Client: The target is 2-dehydropantoate 2-reductase from Planctomycetota, an enzyme on the route to vitamin B5, though the sequence may be only one domain of it. The binder is an antibody Fv, with a heavy chain (HC) and a light chain (LC), each numbered sequentially from its own first residue.
Target sequence: MKIGVLGTGHVGGTLGARWAQNGHDVLFGSRDPQSEKAARLMETAGESARIGSVAEAASHGDVVLLASPWSTIQETIEAAGDLSGKVVIDCINPINATFTGLDLGHTESGAEKIAEWAPGAKVVKAFNTVSAATMKDADYGEHQAAVFFCGDDEGAKETVRQLAEELGLDPVDSGELAMARYLEPFAMLYIKVAIGQKWGGNFAFKVLRR
Starting design, HC and LC: VH: DVQLQESGPSLVKPSQTLSLTCSVTGDSIKNSLWSWIRKFPGNRLEYMGYVNIVGSTVYNPSLKSRISITRDTSKNQYYLDLNSVTTEDTATYYCANPGRGYWGQGTLVTVSA VL: DIVLTQSPATLSVTPGNSVSLSCRASQSVSTLLHWYQQKSHESPRLLIKAASYRFSGIPSRFSGSGSGTDFTLSINSVETEDFGMYFCQQARSKISTFGGGTKLEIK

This is the structural model for those sequences.
């Protein structure tokens, strides 16, 4: 499928490169596609991946990954142009400037704000609860790392489920987009364990079912 | 550092199956796409096919009825089988992840009676 | 199939001079065109990825340009270690194709 990746950091670079190596038509969007950072990304992204402007990547994708920092996401959405009708994957945790918690929560979520700022987009919250290390290598032996997602459009959620399965993850449908109000603080738990308890990024959550 | 090494016979008779092994060190083969590419006498390069991260294969249509690429993730190896070879299959065979700049040293396989 | 035509087939140059190598595609490949160097008895070495992105470890005298159907590899002030074969590869197709090569040799 055609995938635009907006944001070339660790998360966007890892997800985009893995999907490109699995045969998807990936175009990365960068504010500086001629930078040294862009050149390094192109070394890992597979033969058929491309890089261009944010607008070019957004226009290219039927699926658009938002992977820029929360502090710049409105600027990124503005540069992306019209996202109506597209599947938009929000993998961003709305972390405050002091890194002590979230900028918003309880009665609102970052994913719902993104849906407001990108009217007509089919927003799916996904991949915010797994580390970049697990995105790069999801092999936990006998166990399959869970990735939780939510959204209001069933077709868009099915697309995200497929993309998660291709990475070797176990996708867990958490319901409507408003469930992002729970997934975003759940990701803070992961971050606090990874950084605060010094576990690093080589662990994941698993859903046990009977 | 990722390293690739081809192994297999250097001489194969016409109508037999050419079988090669690529041994990969420095990365797990389930994390990347892995290709076979050959160079004919006269410096013509041909992309033969690949196996992707999920184990699916894509083959050059000119070889599709004769080619098979498989992998063994427990040995960190992937394989080329080319059936019903002729003298026109004489070439240097490379295992590669060319988009990441990884190439084996190449192995010359001669097809002759 | 997307056919890549490289020209010239052979290019003789005195070290210190600059050269340009051409690769033309039979149909648009966007920017999905890669350049390789191959010396005798060596594996291909990736120089330029996606038309213009110089791979790490490649000297700055190498640069690439072009999009669509017309692509150029430039070598500024050729050095003696630069002699050998140069290939272009398109990656627009799932199964890519290579050009016929340009031999860069000492004059």
């Amino acid at each position: 499928m055609k995938i635009g990746v907006l944001g070339t950091g660790h998360v966007g670079g890892t997800l985009g490169a893995r999907w490109a190596q699995n045969g998807h038509d990936v175009l990365f969007g960068s504010r500086d596609p001629q930078s040294e950072k862009a050149a390094r990304l192109m070394e890992t992204a597979g033969e058929s991946a491309r890089i261009g402007s944010v607008a070019e990547a957004a226009s290219h994708g039927d699926v658009v990954l938002l992977a820029s920092p929360w502090s710049t996401i409105q600027e990124t959405i503005e540069a992306a142009g019209d996202l109506s009708g597209k599947v938009v994957i929000d993998c961003i945790n709305p972390i405050n400037a002091t890194f002590t918690g979230l900028d918003l929560g309880h009665t609102e979520s970052g994913a719902e704000k993104i849906a407001e700022w990108a009217p007509g987009a089919k927003v799916v919250k996904a991949f915010n609860t797994v580390s970049a290390a697990t995105m790069k290598d999801a092999d936990y032996g006998e166990h399959q790392a869970a990735v939780f997602f939510c959204g209001d459009d069933e077709g868009a959620k099915e697309t995200v489920r497929q993309l998660a399965e291709e990475l070797g993850l176990d996708p867990v449908d958490s319901g409507e987009l408003a469930m992002a109000r729970y997934l975003e603080p759940f990701a803070m738990l992961y971050i606090k364990v990874a950084i605060g308890q010094k576990w690093g990024g080589n662990f994941a959550f698993k859903v046990l079912r009977r | 550092d990722v390293q690739l090494q081809e192994s297999g016979p250097s001489l194969v008779k016409p109508s037999q199956t050419l079988s090669l092994t690529c041994s990969v060190t420095g990365d797990s083969i389930k994390n990347s796409l892995w290709s076979w590419i050959r160079k004919f006498p006269g410096n013509r390069l041909e992309y033969m096919g690949y196996v992707n991260i999920v184990g699916s294969t894509v083959y050059n249509p000119s070889l599709k009825s004769r080619i098979s690429i498989t992998r063994d993730t427990s040995k960190n190896q992937y394989y080329l089988d080319l059936n019903s070879v002729t003298t026109e299959d004489t070439a240097t065979y490379y295992c590669a992840n060319p988009g990441r700049g990884y190439w084996g040293q190449g192995t010359l396989v001669t097809v002759s009676a | 199939d997307i056919v890549l035509t490289q020209s010239p087939a052979t290019l003789s140059v005195t070290p210190g001079n600059s050269v340009s190598l051409s690769c033309r595609a039979s149909q648009s490949v966007s920017t999905l065109l890669h350049w390789y160097q191959q010396k005798s008895h060596e594996s291909p070495r990736l120089l330029i990825k996606a038309a213009s992105y110089r791979f790490s470890g490649i000297p700055s005298r190498f640069s690439g340009s072009g999009s669509g159907t017309d692509f150029t590899l430039s070598i500024n002030s050729v050095e003696t270690e630069d002699f050998g074969m140069y290939f272009c590869q398109q990656a627009r197709s799932k199964i890519s194709t290579f050009g016929g090569g340009t031999k860069l040799e000492i004059k």
What does the site look like?

Consultant: It is a patch of helices, strands and loops, and it is strongly charged. Acids (E43, E47, D137, D139, E166) sit among the bases R18, R40 and R50, with a smaller nonpolar area around A39, M42 and I51. Residues without a chain label are the target's. Every structure and every verdict here is a model's estimate of the interface; nothing has been measured at the bench.

In the starting design, which is the first template, HC K30 forms a salt bridge with D139, and the HC CDR2 lies near R18, N22 and E166. The LC covers the stretch from M42 to R50 and reaches P33 through Y53.

Client: Start with LC F55 in CDR-L2. What does the replacement F55M do?

Consultant: Predicted binding is much weaker, so the template stays. F55 packs against E43 in the template, while the mutant has no reliable modelled placement at all. Methionine is also nonpolar, and the contacts don't explain so large a drop.

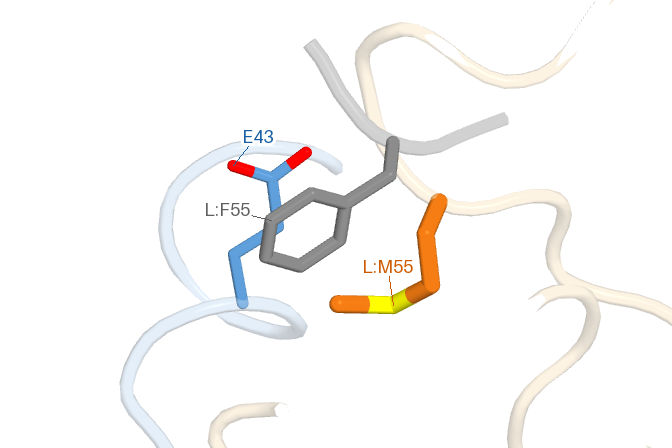
Close-up of LC F55M beside target residue E43, with the old side chain gray, the new one orange and the target blue. Only one of the repeated predictions is pictured each time, with dashes for its possible hydrogen bonds; the text goes by what most predictions agree on, which may be fewer bonds.

Client: Next to it is S56, also in CDR-L2. What about S56T?

Consultant: The mutant scores level with the template, which is kept. Serine bonds to E43 through both its backbone and its side chain, and threonine keeps both hydrogen bonds. The likely reason is that threonine retains the hydroxyl and adds only a methyl group.

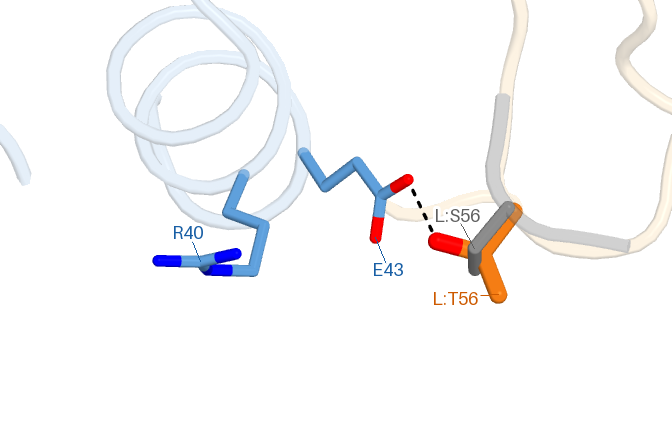
Close-up of LC S56T with target residues R40 and E43.

Client: On the other chain, CDR-H3 has a glycine at HC 99. How does G99E fare?

Consultant: It is far inferior by the score, and the template is unchanged. G99 only grazes M42, E43, G46 and E47, and with glutamate there the model finds no dependable pose. A plausible reason is charge: the replacement puts a third acid near E43 and E47.

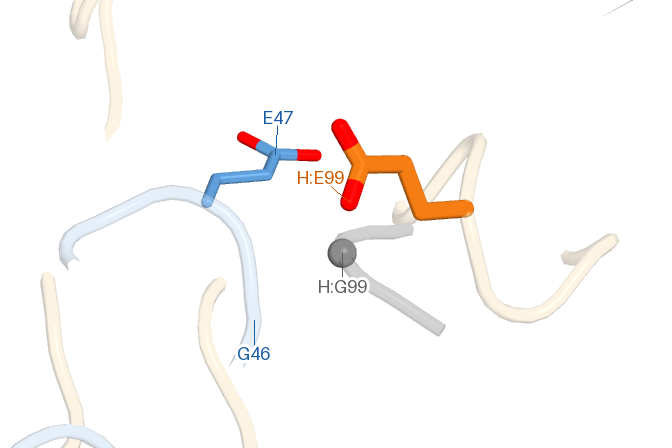
Close-up of HC G99E with target residues G46 and E47.

Client: And I53D, in CDR-H2?

Consultant: Computed binding goes down sharply, and the template stands. I53 packs on R18, a base that might seem to welcome an acid, yet the aspartate mutant yields no trustworthy interface. The contacts don't show why; a nearby opposite charge is evidently not enough.

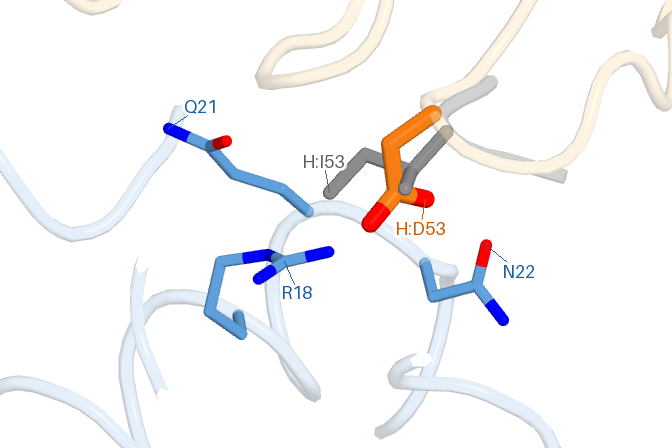
Close-up of HC I53D, laid onto the earlier design's pose, with target residues R18, Q21 and N22.

Client: Take two LC replacements together: T31H in CDR-L1 and K49D in the framework.

Consultant: The pair is expected to reduce affinity severely, so neither is carried forward. T31 merely skims R50, but the side chain of K49 hydrogen-bonds to the backbone of M42 and G46 and packs on M42. In the mutant, the modelled pose is lost. Swapping a long basic side chain for a short acidic one probably hurts, though the pairing leaves each share unknown.

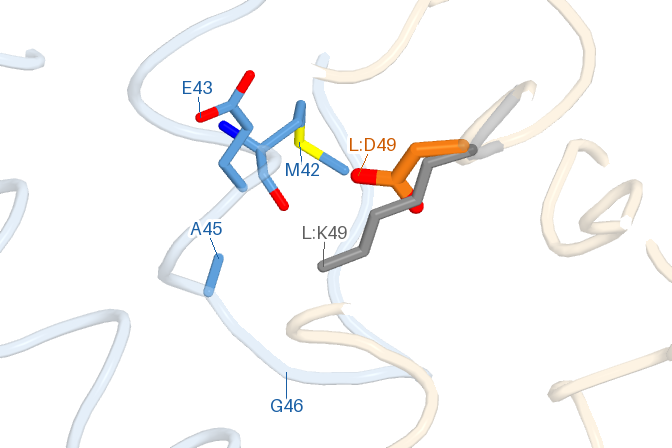
Close-up of LC K49D, laid onto the earlier design's pose, with target residues M42, E43, A45 and G46.

Client: L32 is also in CDR-L1. What happens with L32Y?

Consultant: The mutant scores far below the template, which remains in place. L32 packs on S48 and R50; with tyrosine, the model can't settle the complex. The larger aromatic side chain may simply not fit where leucine does.

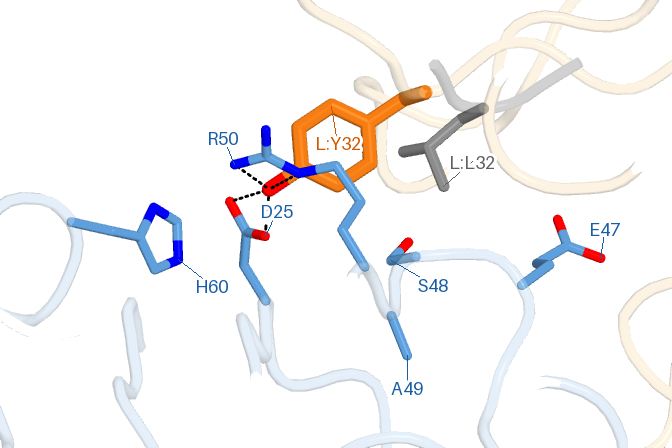
Close-up of LC L32Y with target residues D25, E47, S48, A49, R50 and H60.

Client: Two positions earlier is LC S30. What does S30D do?

Consultant: Predicted binding is stronger, and this mutant becomes the template. Serine makes a hydrogen bond to R50; aspartate makes a salt bridge with it instead. Pairing an acid with the target's arginine is the likely source of the gain.

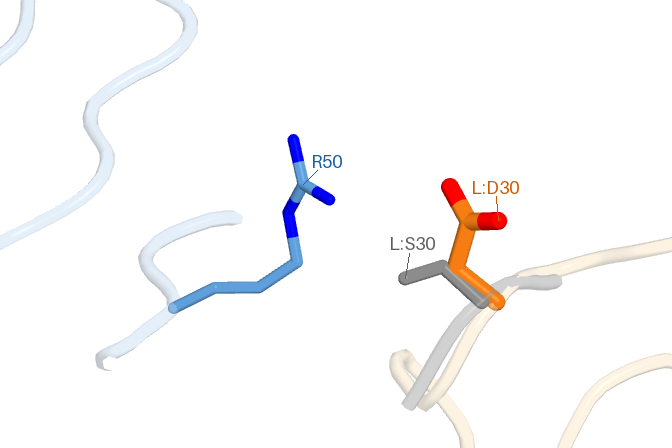
Close-up of LC S30D with target residue R50.

Client: Now that D30 is in place, does S56T behave differently?

Consultant: No, the two are again about equal in computed binding, and the template keeps its serine. Both of the bonds to E43, backbone and side chain, survive the replacement. As before, the shared hydroxyl probably makes the two interchangeable.

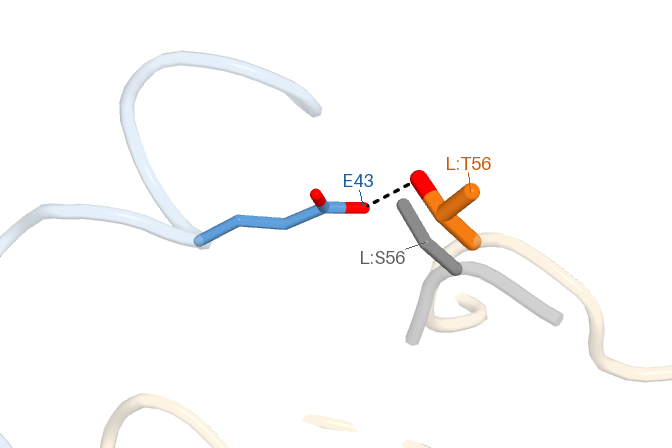
Close-up of LC S56T, on the template carrying D30, with target residue E43.

Client: Back to HC 53, this time with the side chain removed: I53G.

Consultant: This one is expected to enhance affinity, and it is the new template. In the D30 template, I53 packs on N22. Glycine gives that up, but its backbone hydrogen-bonds with the backbone of Q21. Nearby, HC N31 gains packing and a hydrogen bond at R18, and HC N52 now bonds to the backbone of N22 rather than its side chain. Losing the bulky side chain may let the loop sit closer.

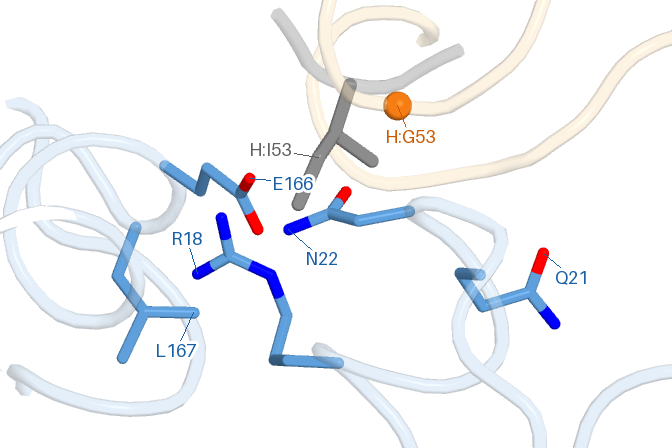
Close-up of HC I53G with target residues R18, Q21, N22, E166 and L167.

Client: If bulk matters there, what about HC G53V, combined with LC F55L?

Consultant: The double mutant is inferior by the score, clearly though not drastically, and the template holds. V53 packs on N22 and E166, but the backbone bond to Q21 disappears, as do HC N31's contacts with R18 and a backbone bond from HC L33 to Q21. L55 still packs on E43, as F55 does. The lost contacts cluster around HC 53, which points to valine's bulk, but the pair doesn't prove it.

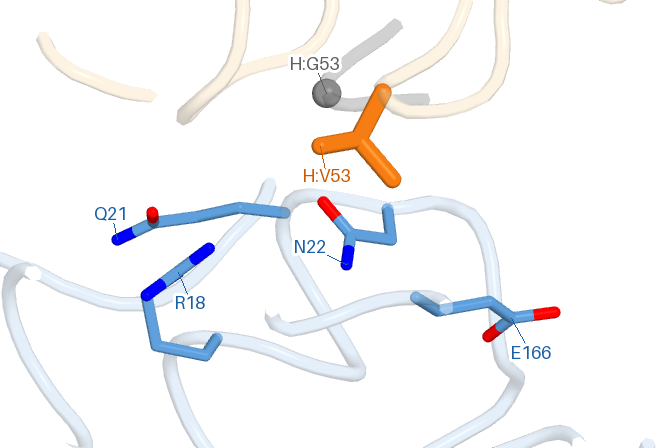
Close-up of HC G53V with target residues R18, Q21, N22 and E166.

Client: Try a polar side chain there: HC G53N, with P98L in CDR-H3.

Consultant: Computed binding goes down a great deal, so the template is retained. N53 gains packing on N22 and a hydrogen bond to the backbone of E166, and L98 packs on E47 just as P98 does. Against that, the backbone bonds to Q21 from HC 53 and HC L33 vanish, along with HC K30's packing on D139 and HC Y47's on E47. The new contacts apparently don't repay the lost ones; which replacement is responsible stays open.

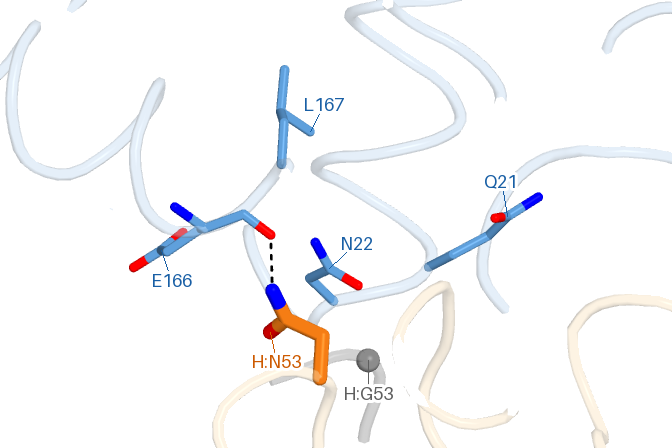
Close-up of HC G53N with target residues Q21, N22, E166 and L167.

Client: LC F55M again, on the current template, joined by S96Y in CDR-L3?

Consultant: Together they score above the template and replace it. M55 packs on E43 as F55 does, while Y96 packs on E47, which S96 hardly meets. LC H34 also gains packing on E47, and LC K49 picks up a bond to the backbone of E43. The cost is K49's bond to the backbone of A45 and LC A91's backbone bond to S48. Tyrosine's larger surface probably helps, but no mutant tests it alone. F55M by itself fails on the starting design, yet the template has changed since, so the reversal can't be pinned on S96Y.

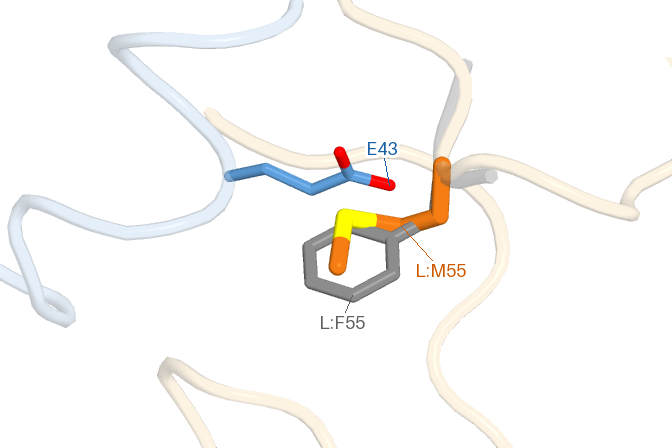
Close-up of LC F55M, in the mutant that also carries S96Y, with target residue E43.

Client: What if both chains gain an acid: HC V54E in CDR-H2 and LC S56D?

Consultant: Predicted binding is far weaker, and the template stays. V54 packs on N22 and E166, and S56 bonds to R40 and E43; the mutant retains no well-defined interface. Each new acid would face a glutamate, so repulsion is a fair inference, without saying which one does more harm.

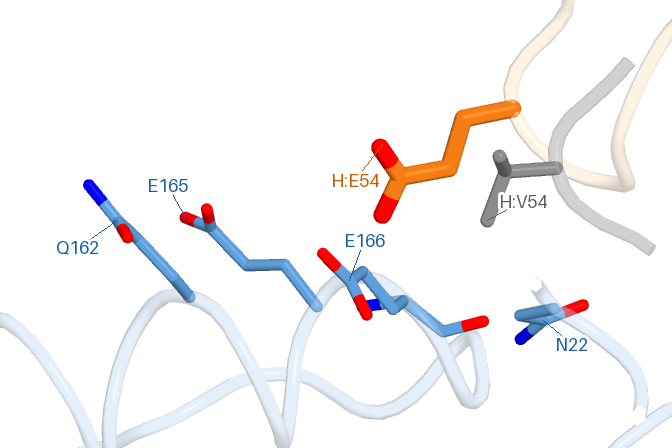
Close-up of HC V54E with target residues N22, Q162, E165 and E166.

Client: At LC 32, does an aromatic ring without the hydroxyl do any better? That is L32F.

Consultant: It is expected to reduce affinity heavily, and leucine stays in the template. L32 still packs on S48 and R50, and the phenylalanine mutant loses any believable pose. Since tyrosine fails here too, the ring's size looks a likelier culprit than the hydroxyl.

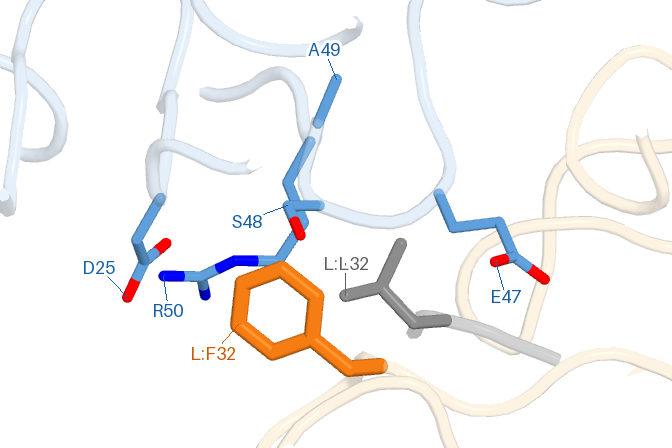
Close-up of LC L32F with target residues D25, E47, S48, A49 and R50.

Client: Next, HC S32T in CDR-H1 with LC Y53L in CDR-L2.

Consultant: This mutant falls far below the template, which doesn't change. S32 only brushes Q21. Y53 does much more: its side chain bonds to the backbone of P33 and packs on A39, M42 and I51. The modelled complex is no longer well defined. Leucine can pack but can't hydrogen-bond through its side chain, a likely part of the loss, though S32T is not cleared.

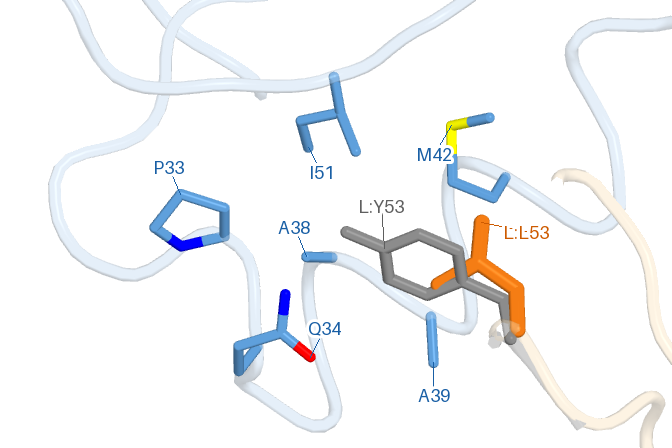
Close-up of LC Y53L, laid onto the earlier design's pose, with target residues P33, Q34, A38, A39, M42 and I51.

Client: And HC G99N together with LC K49G?

Consultant: Computed binding drops steeply, so the template is kept. G99 lies lightly against E43, G46 and E47, while K49 bonds to the backbone of M42, E43 and G46 and packs on M42. The mutant has no dependable pose. Glycine has no side chain to make K49's contacts, which probably matters, but G99N may contribute too.

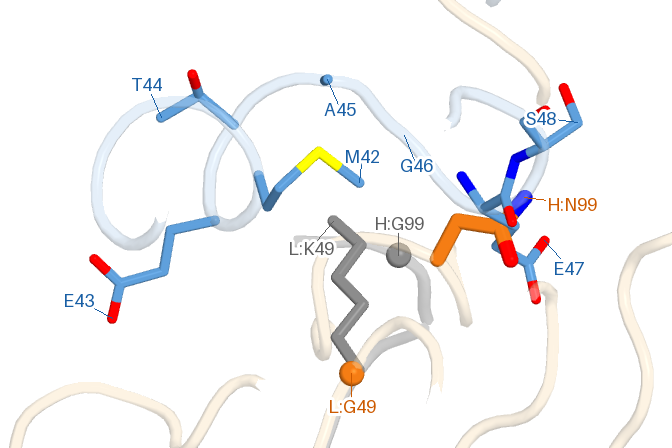
Close-up of LC K49G and HC G99N, laid onto the earlier design's pose, with target residues M42, E43, T44, A45, G46, E47 and S48.

Client: So which design is the overall best?

Consultant: The template with HC I53G and LC S30D, F55M and S96Y. Its predicted binding is far stronger than the starting design's, and its modelled interface is well defined.
Final design, HC and LC: VH: DVQLQESGPSLVKPSQTLSLTCSVTGDSIKNSLWSWIRKFPGNRLEYMGYVNGVGSTVYNPSLKSRISITRDTSKNQYYLDLNSVTTEDTATYYCANPGRGYWGQGTLVTVSA VL: DIVLTQSPATLSVTPGNSVSLSCRASQSVDTLLHWYQQKSHESPRLLIKAASYRMSGIPSRFSGSGSGTDFTLSINSVETEDFGMYFCQQARSKIYTFGGGTKLEIK

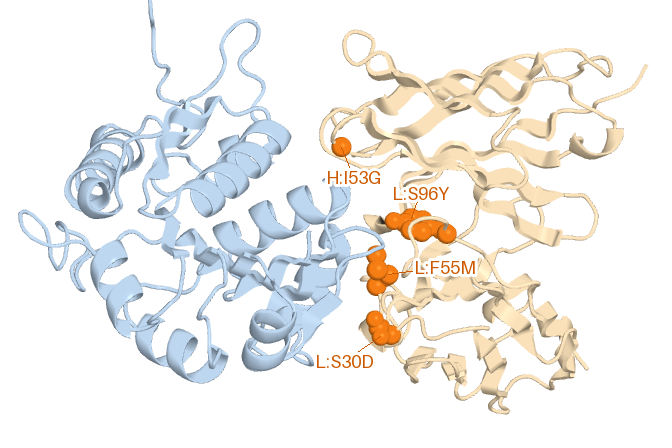
The whole final complex, target pale blue and binder pale orange, with the side chains that differ from the start as orange spheres.

Client: What does this target want from a binder, then?

Consultant: The predictions favor matching its charges and respecting tight spots. At R50, they favor an acid at LC 30. At LC 32, they favor leucine, since both aromatic replacements fail. LC K49 and Y53 seem to carry much of the LC's hold, one with a long basic side chain, the other with an aromatic ring and a hydroxyl; every replacement tried there fails, though always in a pair.

Near E43, LC 56 suits a small hydroxyl side chain, serine or threonine. LC 55 takes a nonpolar one, but whether methionine works depends on the rest of the design. Near E47, tyrosine at LC 96 looks useful, with its share of the credit unsettled.

On the HC, glycine is the best choice seen at 53, where it bonds to Q21 through its backbone; aspartate fails alone, and valine and asparagine lose in pairs. HC 99 also looks best left as glycine. HC K30 pairs with D139 and HC N52 bonds to N22, so both seem worth keeping, though neither is tested. Above all, avoid new acids facing E43, E47 or E166, and avoid bulk where the binder already fits closely.